Biochemist: This site on a Bacteroidota acylphosphatase mixes exposed aliphatic side chains with glutamates and lysines, largely along a helix and a nearby strand. A nanobody has to cover the greasy parts while accommodating the charges between them.

The target sequence is: MVYAIKLHIEGKVQGVNYRYSAMQQAISLQLCGWVKNNADGTVSAHVEGPKEIVELFITWCKQGPSDAQVLHVEIENAEPENFSEFKIIR

The starting nanobody is: QVQLQESGGGLVQPGGSLRLSCSASGSSFSKYAMGWYRQALGKQRELVANITSSSFTNYIDSVKGRFTISRDNAKNMVYLQMNSLKPEDTAVYFCNAFRLSDGGQPVLLEYWGQGTQVTVSS

Backbone model:
Amino acid sequence: MVYAIKLHIEGKVQGVNYRYSAMQQAISLQLCGWVKNNADGTVSAHVEGPKEIVELFITWCKQGPSDAQVLHVEIENAEPENFSEFKIIR
Amino acid sequence: QVQLQESGGGLVQPGGSLRLSCSASGSSFSKYAMGWYRQALGKQRELVANITSSSFTNYIDSVKGRFTISRDNAKNMVYLQMNSLKPEDTAVYFCNAFRLSDGGQPVLLEYWGQGTQVTVSS
Repeated sequence: MVYAIKLHIEGKVQGVNYRYSAMQQAISLQLCGWVKNNADGTVSAHVEGPKEIVELFITWCKQGPSDAQVLHVEIENAEPENFSEFKIIR
Repeated sequence: QVQLQESGGGLVQPGGSLRLSCSASGSSFSKYAMGWYRQALGKQRELVANITSSSFTNYIDSVKGRFTISRDNAKNMVYLQMNSLKPEDTAVYFCNAFRLSDGGQPVLLEYWGQGTQVTVSS
């Protein structure tokens, strides 16, 4: 079963390679979805895959890359959209 | 509630080995993913390795090939075997248990141990 969530990530998370690093992490975990910068300085993501693997991705998101300062990660249920890859989007 | 206790830290020479253990008490150990994090003096806590309830493992690049995470669900234990230790591995190592909550709006449930010091020095 594909488990799907949306993440809303707050902190110093733009201009610090967050999206690229998140994409690399998702690919290595074989997860699908997307990540984007929001106009208010936050980052949003949709991730889908096995629940146990999604859990690993969430823990990575709470840390982020070394230049990031993640203050909060909000998690919401999402409907699976059956993405075939993980992309940075606009 | 899950309580975690680490052991196995200590002083070791470069190139040496240590095995960290984490004992879990509380309900449902087998439902949790487990992880090891480390925090060097003056630095942020960083992930080292984690392992899902079904034993899928994940490592940061700097420890691949040197460290091995494993779990024993019958004994409620998680381990970190650390080989070829380097001075940059010196840190306090923390055991972590986590899972997404069931139902409703999901939250990541997390529990942490108090940490065990690993010092790699000549």

With each chain numbered sequentially, rather than by an antibody scheme, how do they meet?

Structural biologist: All the structures and binding effects here are computed, not measured. In the nanobody's CDR2, Thr52, Ser53 and Ser54 hydrogen-bond to target Glu52, while Asn50 and Phe56 rest on target Leu56. From CDR3, Phe98, Leu100 and Leu108 lie along the helix, Pro106 meets the strand, and Asp102 and Glu110 form salt bridges with target Lys51 and Lys62, respectively.

Biochemist: What does Ser53 to Asp do?

Structural biologist: It is expected to hurt badly. Serine hydrogen-bonds to target Glu52, whereas the mutant has no reliable bound arrangement. The likely trouble is that a hydroxyl donor gives way to a carboxylate right beside another carboxylate. The starting design remains the current lead.

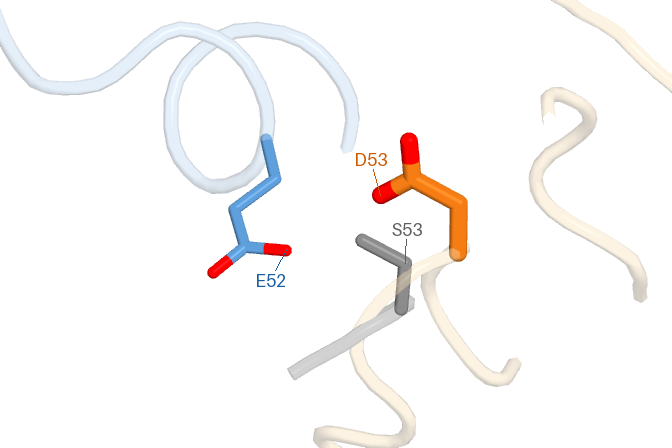
Ser53 to Asp is shown with the old side chain in gray, the new one in orange and target Glu52 in blue. These views use one predicted model apiece and draw its polar contacts as dashes; only those that persist from model to model count as bonds in the text.

Biochemist: What about Asn50 to Thr, Phe56 to Ile and Phe98 to Lys?

Structural biologist: Predicted affinity is far lower. All three original residues touch target Leu56, and Phe98 also covers target Glu55 and Thr59. Losing both rings may strip away hydrophobic coverage, but the mutant cannot be placed with confidence, and no single mutation can be blamed.

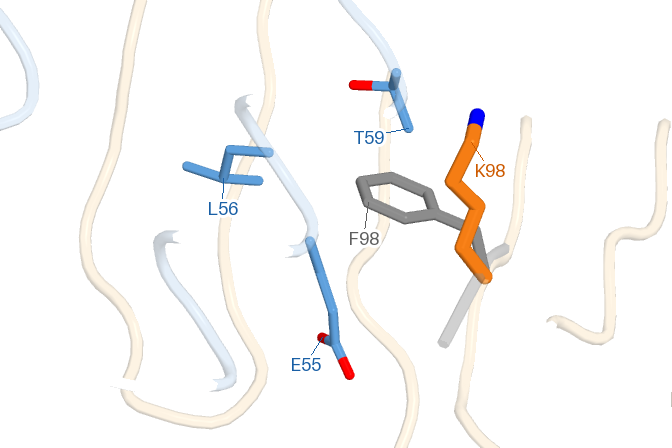
Phe98 to Lys is overlaid on the earlier pose beside target Glu55, Leu56 and Thr59.

Biochemist: And Ser53 to Gln?

Structural biologist: Computed binding goes up. Glutamine gives up serine's hydrogen bonding to target Glu52, lies against that residue instead, and hydrogen-bonds to target Glu55. A longer, neutral donor seems to suit this acidic patch. This mutant becomes the current lead.

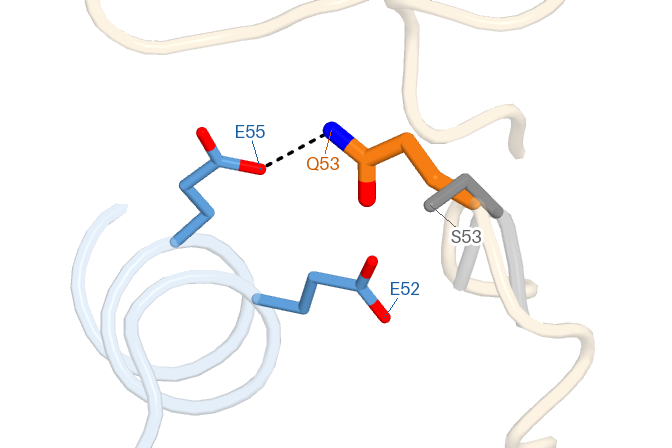
Ser53 to Gln appears with target Glu52 and Glu55.

Biochemist: Suppose we then combine the reversal, Gln53 to Ser, with Leu108 to Ile in CDR3?

Structural biologist: That is superior by the score, and both mutations carry forward. Ser53 again hydrogen-bonds to target Glu52, and position 108 shifts from target Ile58 on the helix to Ile75 on the strand. Only Ile108 now differs from the start, so it accounts for the net gain, perhaps because its branching fits the strand better.

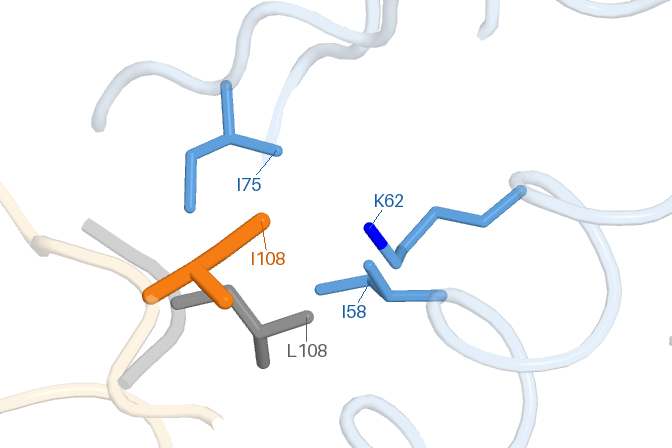
Leu108 to Ile is drawn among target Ile58, Lys62 and Ile75.

Biochemist: How do Ser54 to Gly, Phe98 to Arg and Leu100 to Phe fare?

Structural biologist: They are expected to reduce affinity sharply. In the current lead, Ser54 bonds to target Glu52, while Phe98 and Leu100 both cover target Glu55 and Ile58. No dependable complex emerges for the mutant. Arginine might be repelled by target Lys62, or the new ring at 100 might crowd the helix.

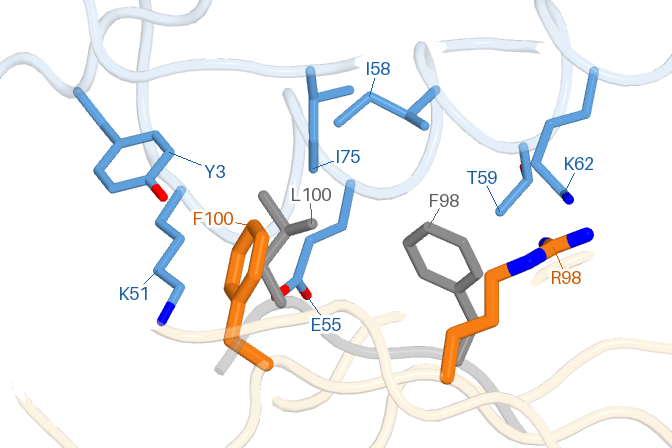
Leu100 to Phe and Phe98 to Arg are superimposed on the earlier pose, near target Tyr3, Glu55, Ile58 and Lys62.

Biochemist: What about Phe98 to Pro alone?

Structural biologist: Computed binding goes down steeply, leaving the binding mode uncertain. The phenyl ring spans target Glu55, Ile58, Thr59 and Lys62. Proline cannot reach across that surface and may also distort the base of CDR3.

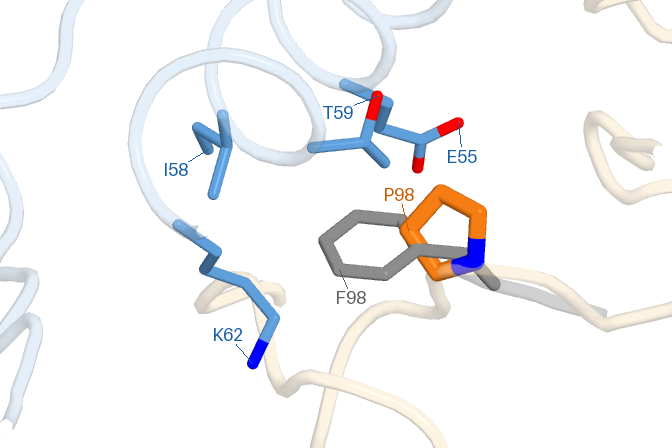
Phe98 to Pro is laid onto the earlier pose with target Glu55, Ile58, Thr59 and Lys62.

Biochemist: And Ala33 to Val, Asn58 to Asp and Phe98 to Trp?

Structural biologist: Predicted affinity is higher. In CDR1, Val33 settles against target Glu55, which alanine only grazes. In CDR2, Asp58 turns a marginal contact into packing on target Leu56 and a hydrogen bond to target Gln25. Trp98 keeps an aromatic face on the helix and, having an indole NH, also hydrogen-bonds to target Thr59.

The neighbours adjust too. Nanobody Leu47 and Asn50 reach target Thr59, with Asn50 leaving target Leu56; Phe56 trades target Leu29 for Glu52; and Ser53 loses its side-chain hydrogen bond. The credit belongs to the three mutations as a set, and all enter the current lead.

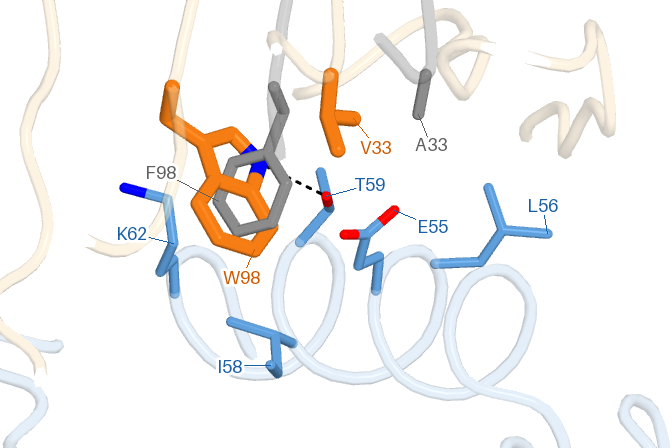
Phe98 to Trp and Ala33 to Val are shown with target Glu55, Leu56, Ile58, Thr59 and Lys62.

Biochemist: What happens with Phe56 to Tyr, Trp98 to Phe and Gln105 to Leu?

Structural biologist: That mutant is inferior by the score. Tyr56 leaves target Glu52 for Leu29 and Leu56, and Leu105 in CDR3 merely brushes the strand, where glutamine has no steady contact. Phe98 still covers the helix but cannot hydrogen-bond to target Thr59, and nanobody Leu47 and Asn50 lose touch with that threonine. Framework Arg45 also loses its backbone hydrogen bond with target Gln63, while nanobody Arg99 approaches the like charge of target Lys51. Any of these could contribute.

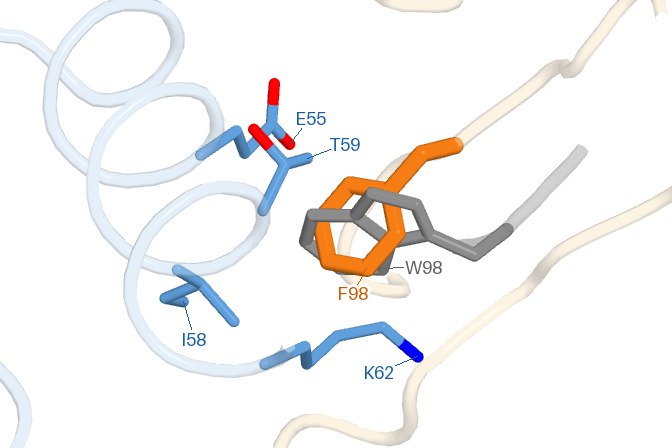
Trp98 to Phe is seen beside target Glu55, Ile58, Thr59 and Lys62.

Biochemist: How about Val33 to Phe with Trp98 to Tyr?

Structural biologist: The pair is expected to hurt greatly. Val33 and Trp98 both lean on target Glu55, so a bulky ring at 33 might crowd that spot, and tyrosine may not reproduce the indole's hydrogen bond. Without a trustworthy mutant complex, both ideas are conjecture.

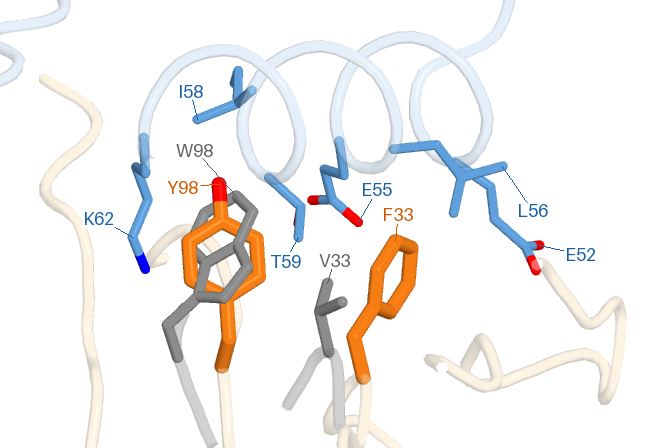
Trp98 to Tyr and Val33 to Phe appear with target residues including Glu55, Leu56 and Thr59.

Biochemist: And Ser53 to Lys, Phe56 to Glu and Trp98 to Met?

Structural biologist: Predicted affinity is much lower, and the mutant's placement is unresolved. Ser53 and Phe56 both contact target Glu52. Lysine might complement that acid, but glutamate would probably repel it, and methionine lacks tryptophan's broad face and donor.

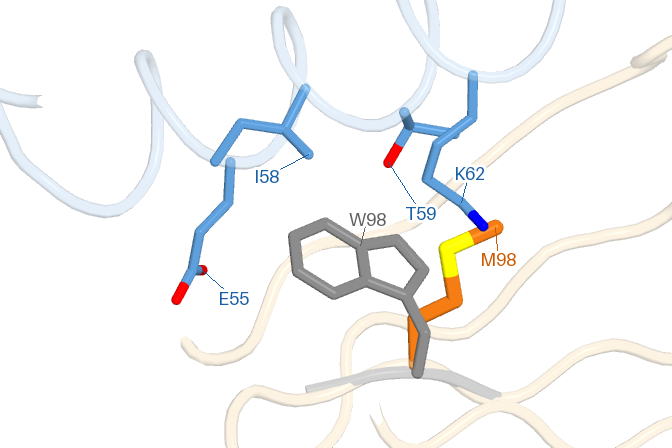
Trp98 to Met is overlaid on the earlier pose with target Glu55, Ile58, Thr59 and Lys62.

Biochemist: Further along CDR3, what do Pro106 to Arg and Ile108 to Tyr do?

Structural biologist: Computed binding goes far down. Pro106 sits on target Ile75 and Asn77, and Ile108 against target Lys62, Val73 and Ile75. The new contacts cannot be assigned, but both replacements may be too large and polar for this patch, and removing proline could loosen the loop.

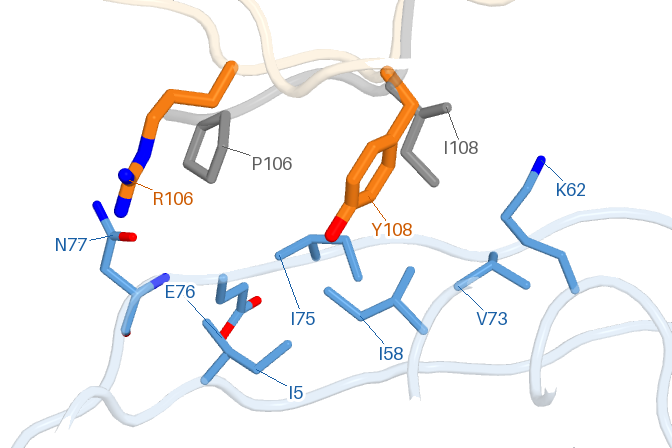
Ile108 to Tyr and Pro106 to Arg are set on the earlier pose near target Lys62, Val73, Ile75 and Asn77.

Biochemist: What of Ser53 to Asn, Trp98 to Tyr and Ile108 to Thr?

Structural biologist: The combination is far inferior by the score and yields no convincing complex. It alters the residues facing target Glu52, Thr59 and Ile75 at once. Threonine keeps isoleucine's branching but offers a hydroxyl to a greasy surface. Tyr98 again accompanies a large drop, though it is not isolated.

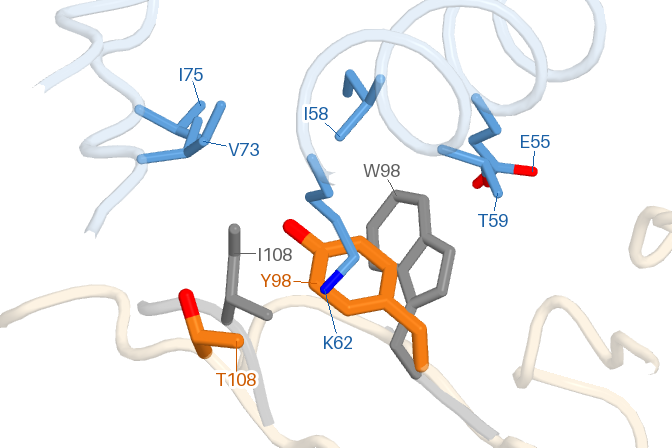
Trp98 to Tyr and Ile108 to Thr are laid onto the earlier pose by target Glu55, Thr59, Val73 and Ile75.

Biochemist: Within CDR2, what about Ser53 to Gly, Ser54 to Ala and Asp58 to Val?

Structural biologist: Predicted affinity is about the same, so the current lead stays. Gly53 scarcely reaches target Glu52, and Ala54 retains only backbone hydrogen bonding to it. Val58 loses the bond to target Gln25 but still covers Leu56. The lost bonds may be worth little in competition with water, or the mutations may offset one another.

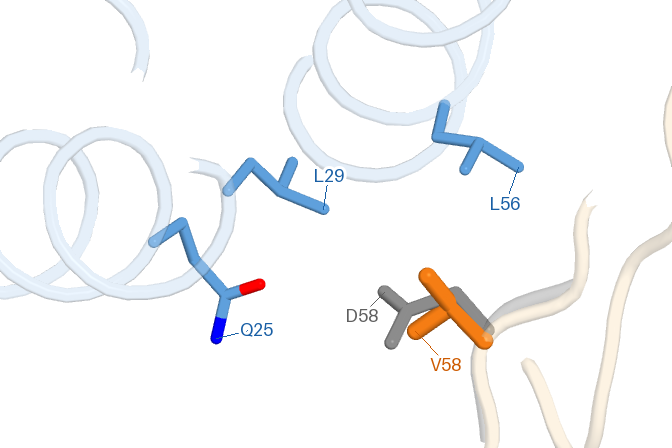
Asp58 to Val is shown with target Gln25, Leu29 and Leu56.

Biochemist: And Thr52 to Asn with Leu100 to Ala?

Structural biologist: They are expected to reduce affinity greatly. Thr52 both hydrogen-bonds to target Glu52 and nestles against Leu56, while Leu100 now touches target Ile75. The mutant's contacts are uncertain, but asparagine lacks threonine's methyl group, and alanine is probably too short to reach the strand.

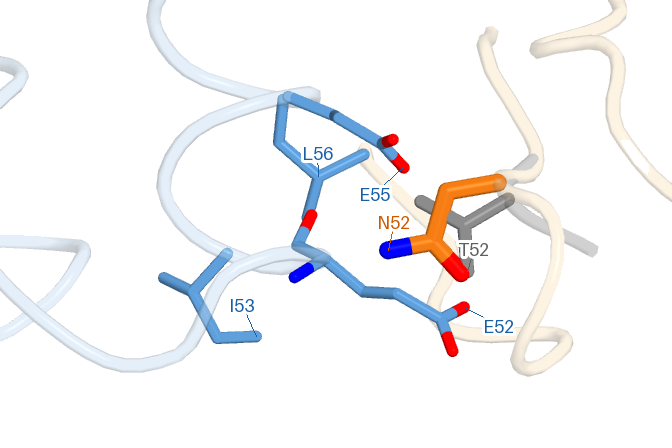
Thr52 to Asn is superimposed on the earlier pose among target Glu52, Ile53, Glu55 and Leu56.

Biochemist: How do Thr52 to Val, Asp58 to Asn and Leu100 to Ile compare?

Structural biologist: Computed binding goes down. Val52 preserves threonine's packing but cannot hydrogen-bond to target Glu52, and nanobody Phe56 slips off that glutamate. Asn58 only skims target Gln25 and Leu56. Ile100 still meets target Ile75, and Pro106 gains contact with target Glu76, so I suspect the cost lies in CDR2.

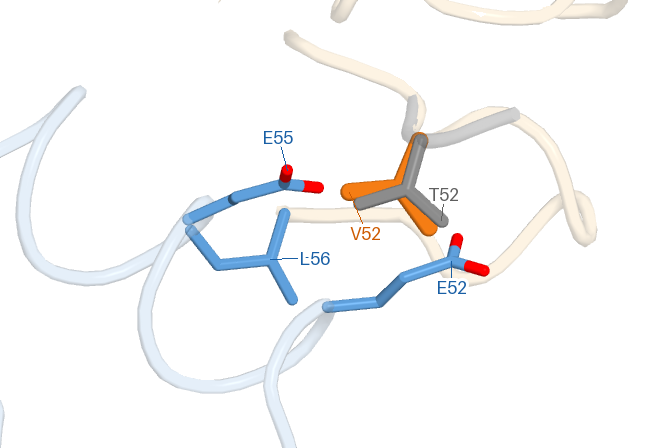
Thr52 to Val is drawn with target Glu52, Glu55 and Leu56.

Biochemist: What about Thr52 to Asp with Leu100 to Ile?

Structural biologist: Predicted affinity is far lower, with no credible bound arrangement. Ile100 keeps leucine's contact in the previous mutant, so suspicion falls on Asp52, which replaces a hydrogen-bond partner of target Glu52 with a like charge.

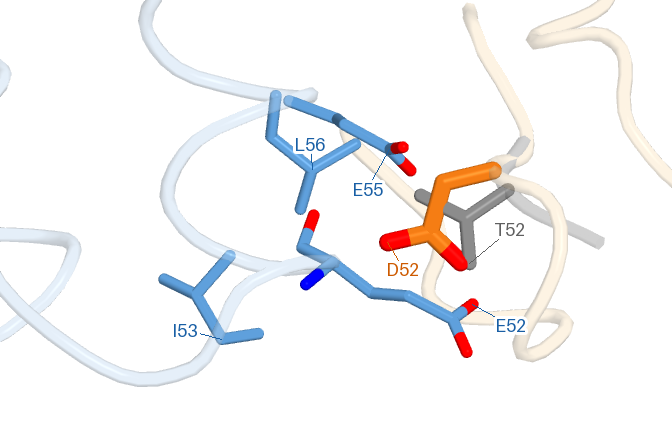
Thr52 to Asp is overlaid on the earlier pose beside target Glu52, Ile53, Glu55 and Leu56.

Biochemist: Which design comes out best overall?

Structural biologist: The one carrying Ala33 to Val, Asn58 to Asp, Phe98 to Trp and Leu108 to Ile. Its predicted affinity is far higher than the starting nanobody's, and its interface is modelled with confidence.

Its sequence is: QVQLQESGGGLVQPGGSLRLSCSASGSSFSKYVMGWYRQALGKQRELVANITSSSFTDYIDSVKGRFTISRDNAKNMVYLQMNSLKPEDTAVYFCNAWRLSDGGQPVILEYWGQGTQVTVSS

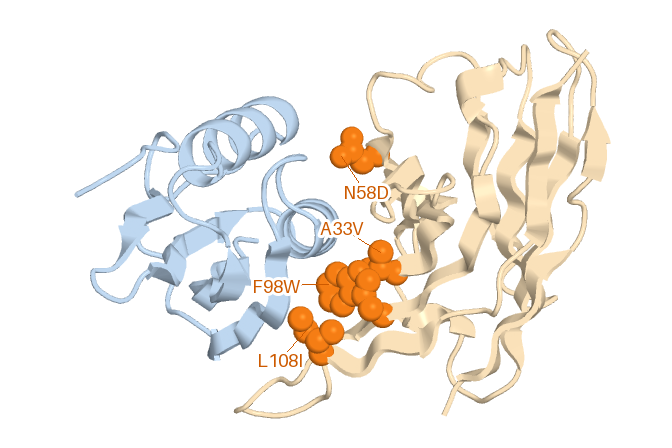
The whole final complex shows the target in pale blue and the nanobody in pale orange, with side chains that differ from the start as orange spheres.

Biochemist: So what does this target want from a binder?

Structural biologist: The predictions favor a broad aromatic side chain at nanobody position 98, with tryptophan in the best combination covering the helix and bonding to target Thr59. They favor compact nonpolar residues against target Ile75, most clearly Ile108, alongside Leu100 and Pro106. At nanobody position 52, threonine offers a small, neutral donor for target Glu52 and packing for Leu56. Val33, Phe56 and Asp58 extend the footprint, and Glu110 pairs with target Lys62. Positions 53, 54 and 58 appear to tolerate some neutral replacements.

They argue against an acid at nanobody position 53, and probably at 52, and against proline at 98. Less firmly, since these mutations come in groups, they disfavor charged or flexible residues or tyrosine at 98, and bulky replacements at 33, 100, 106 and 108.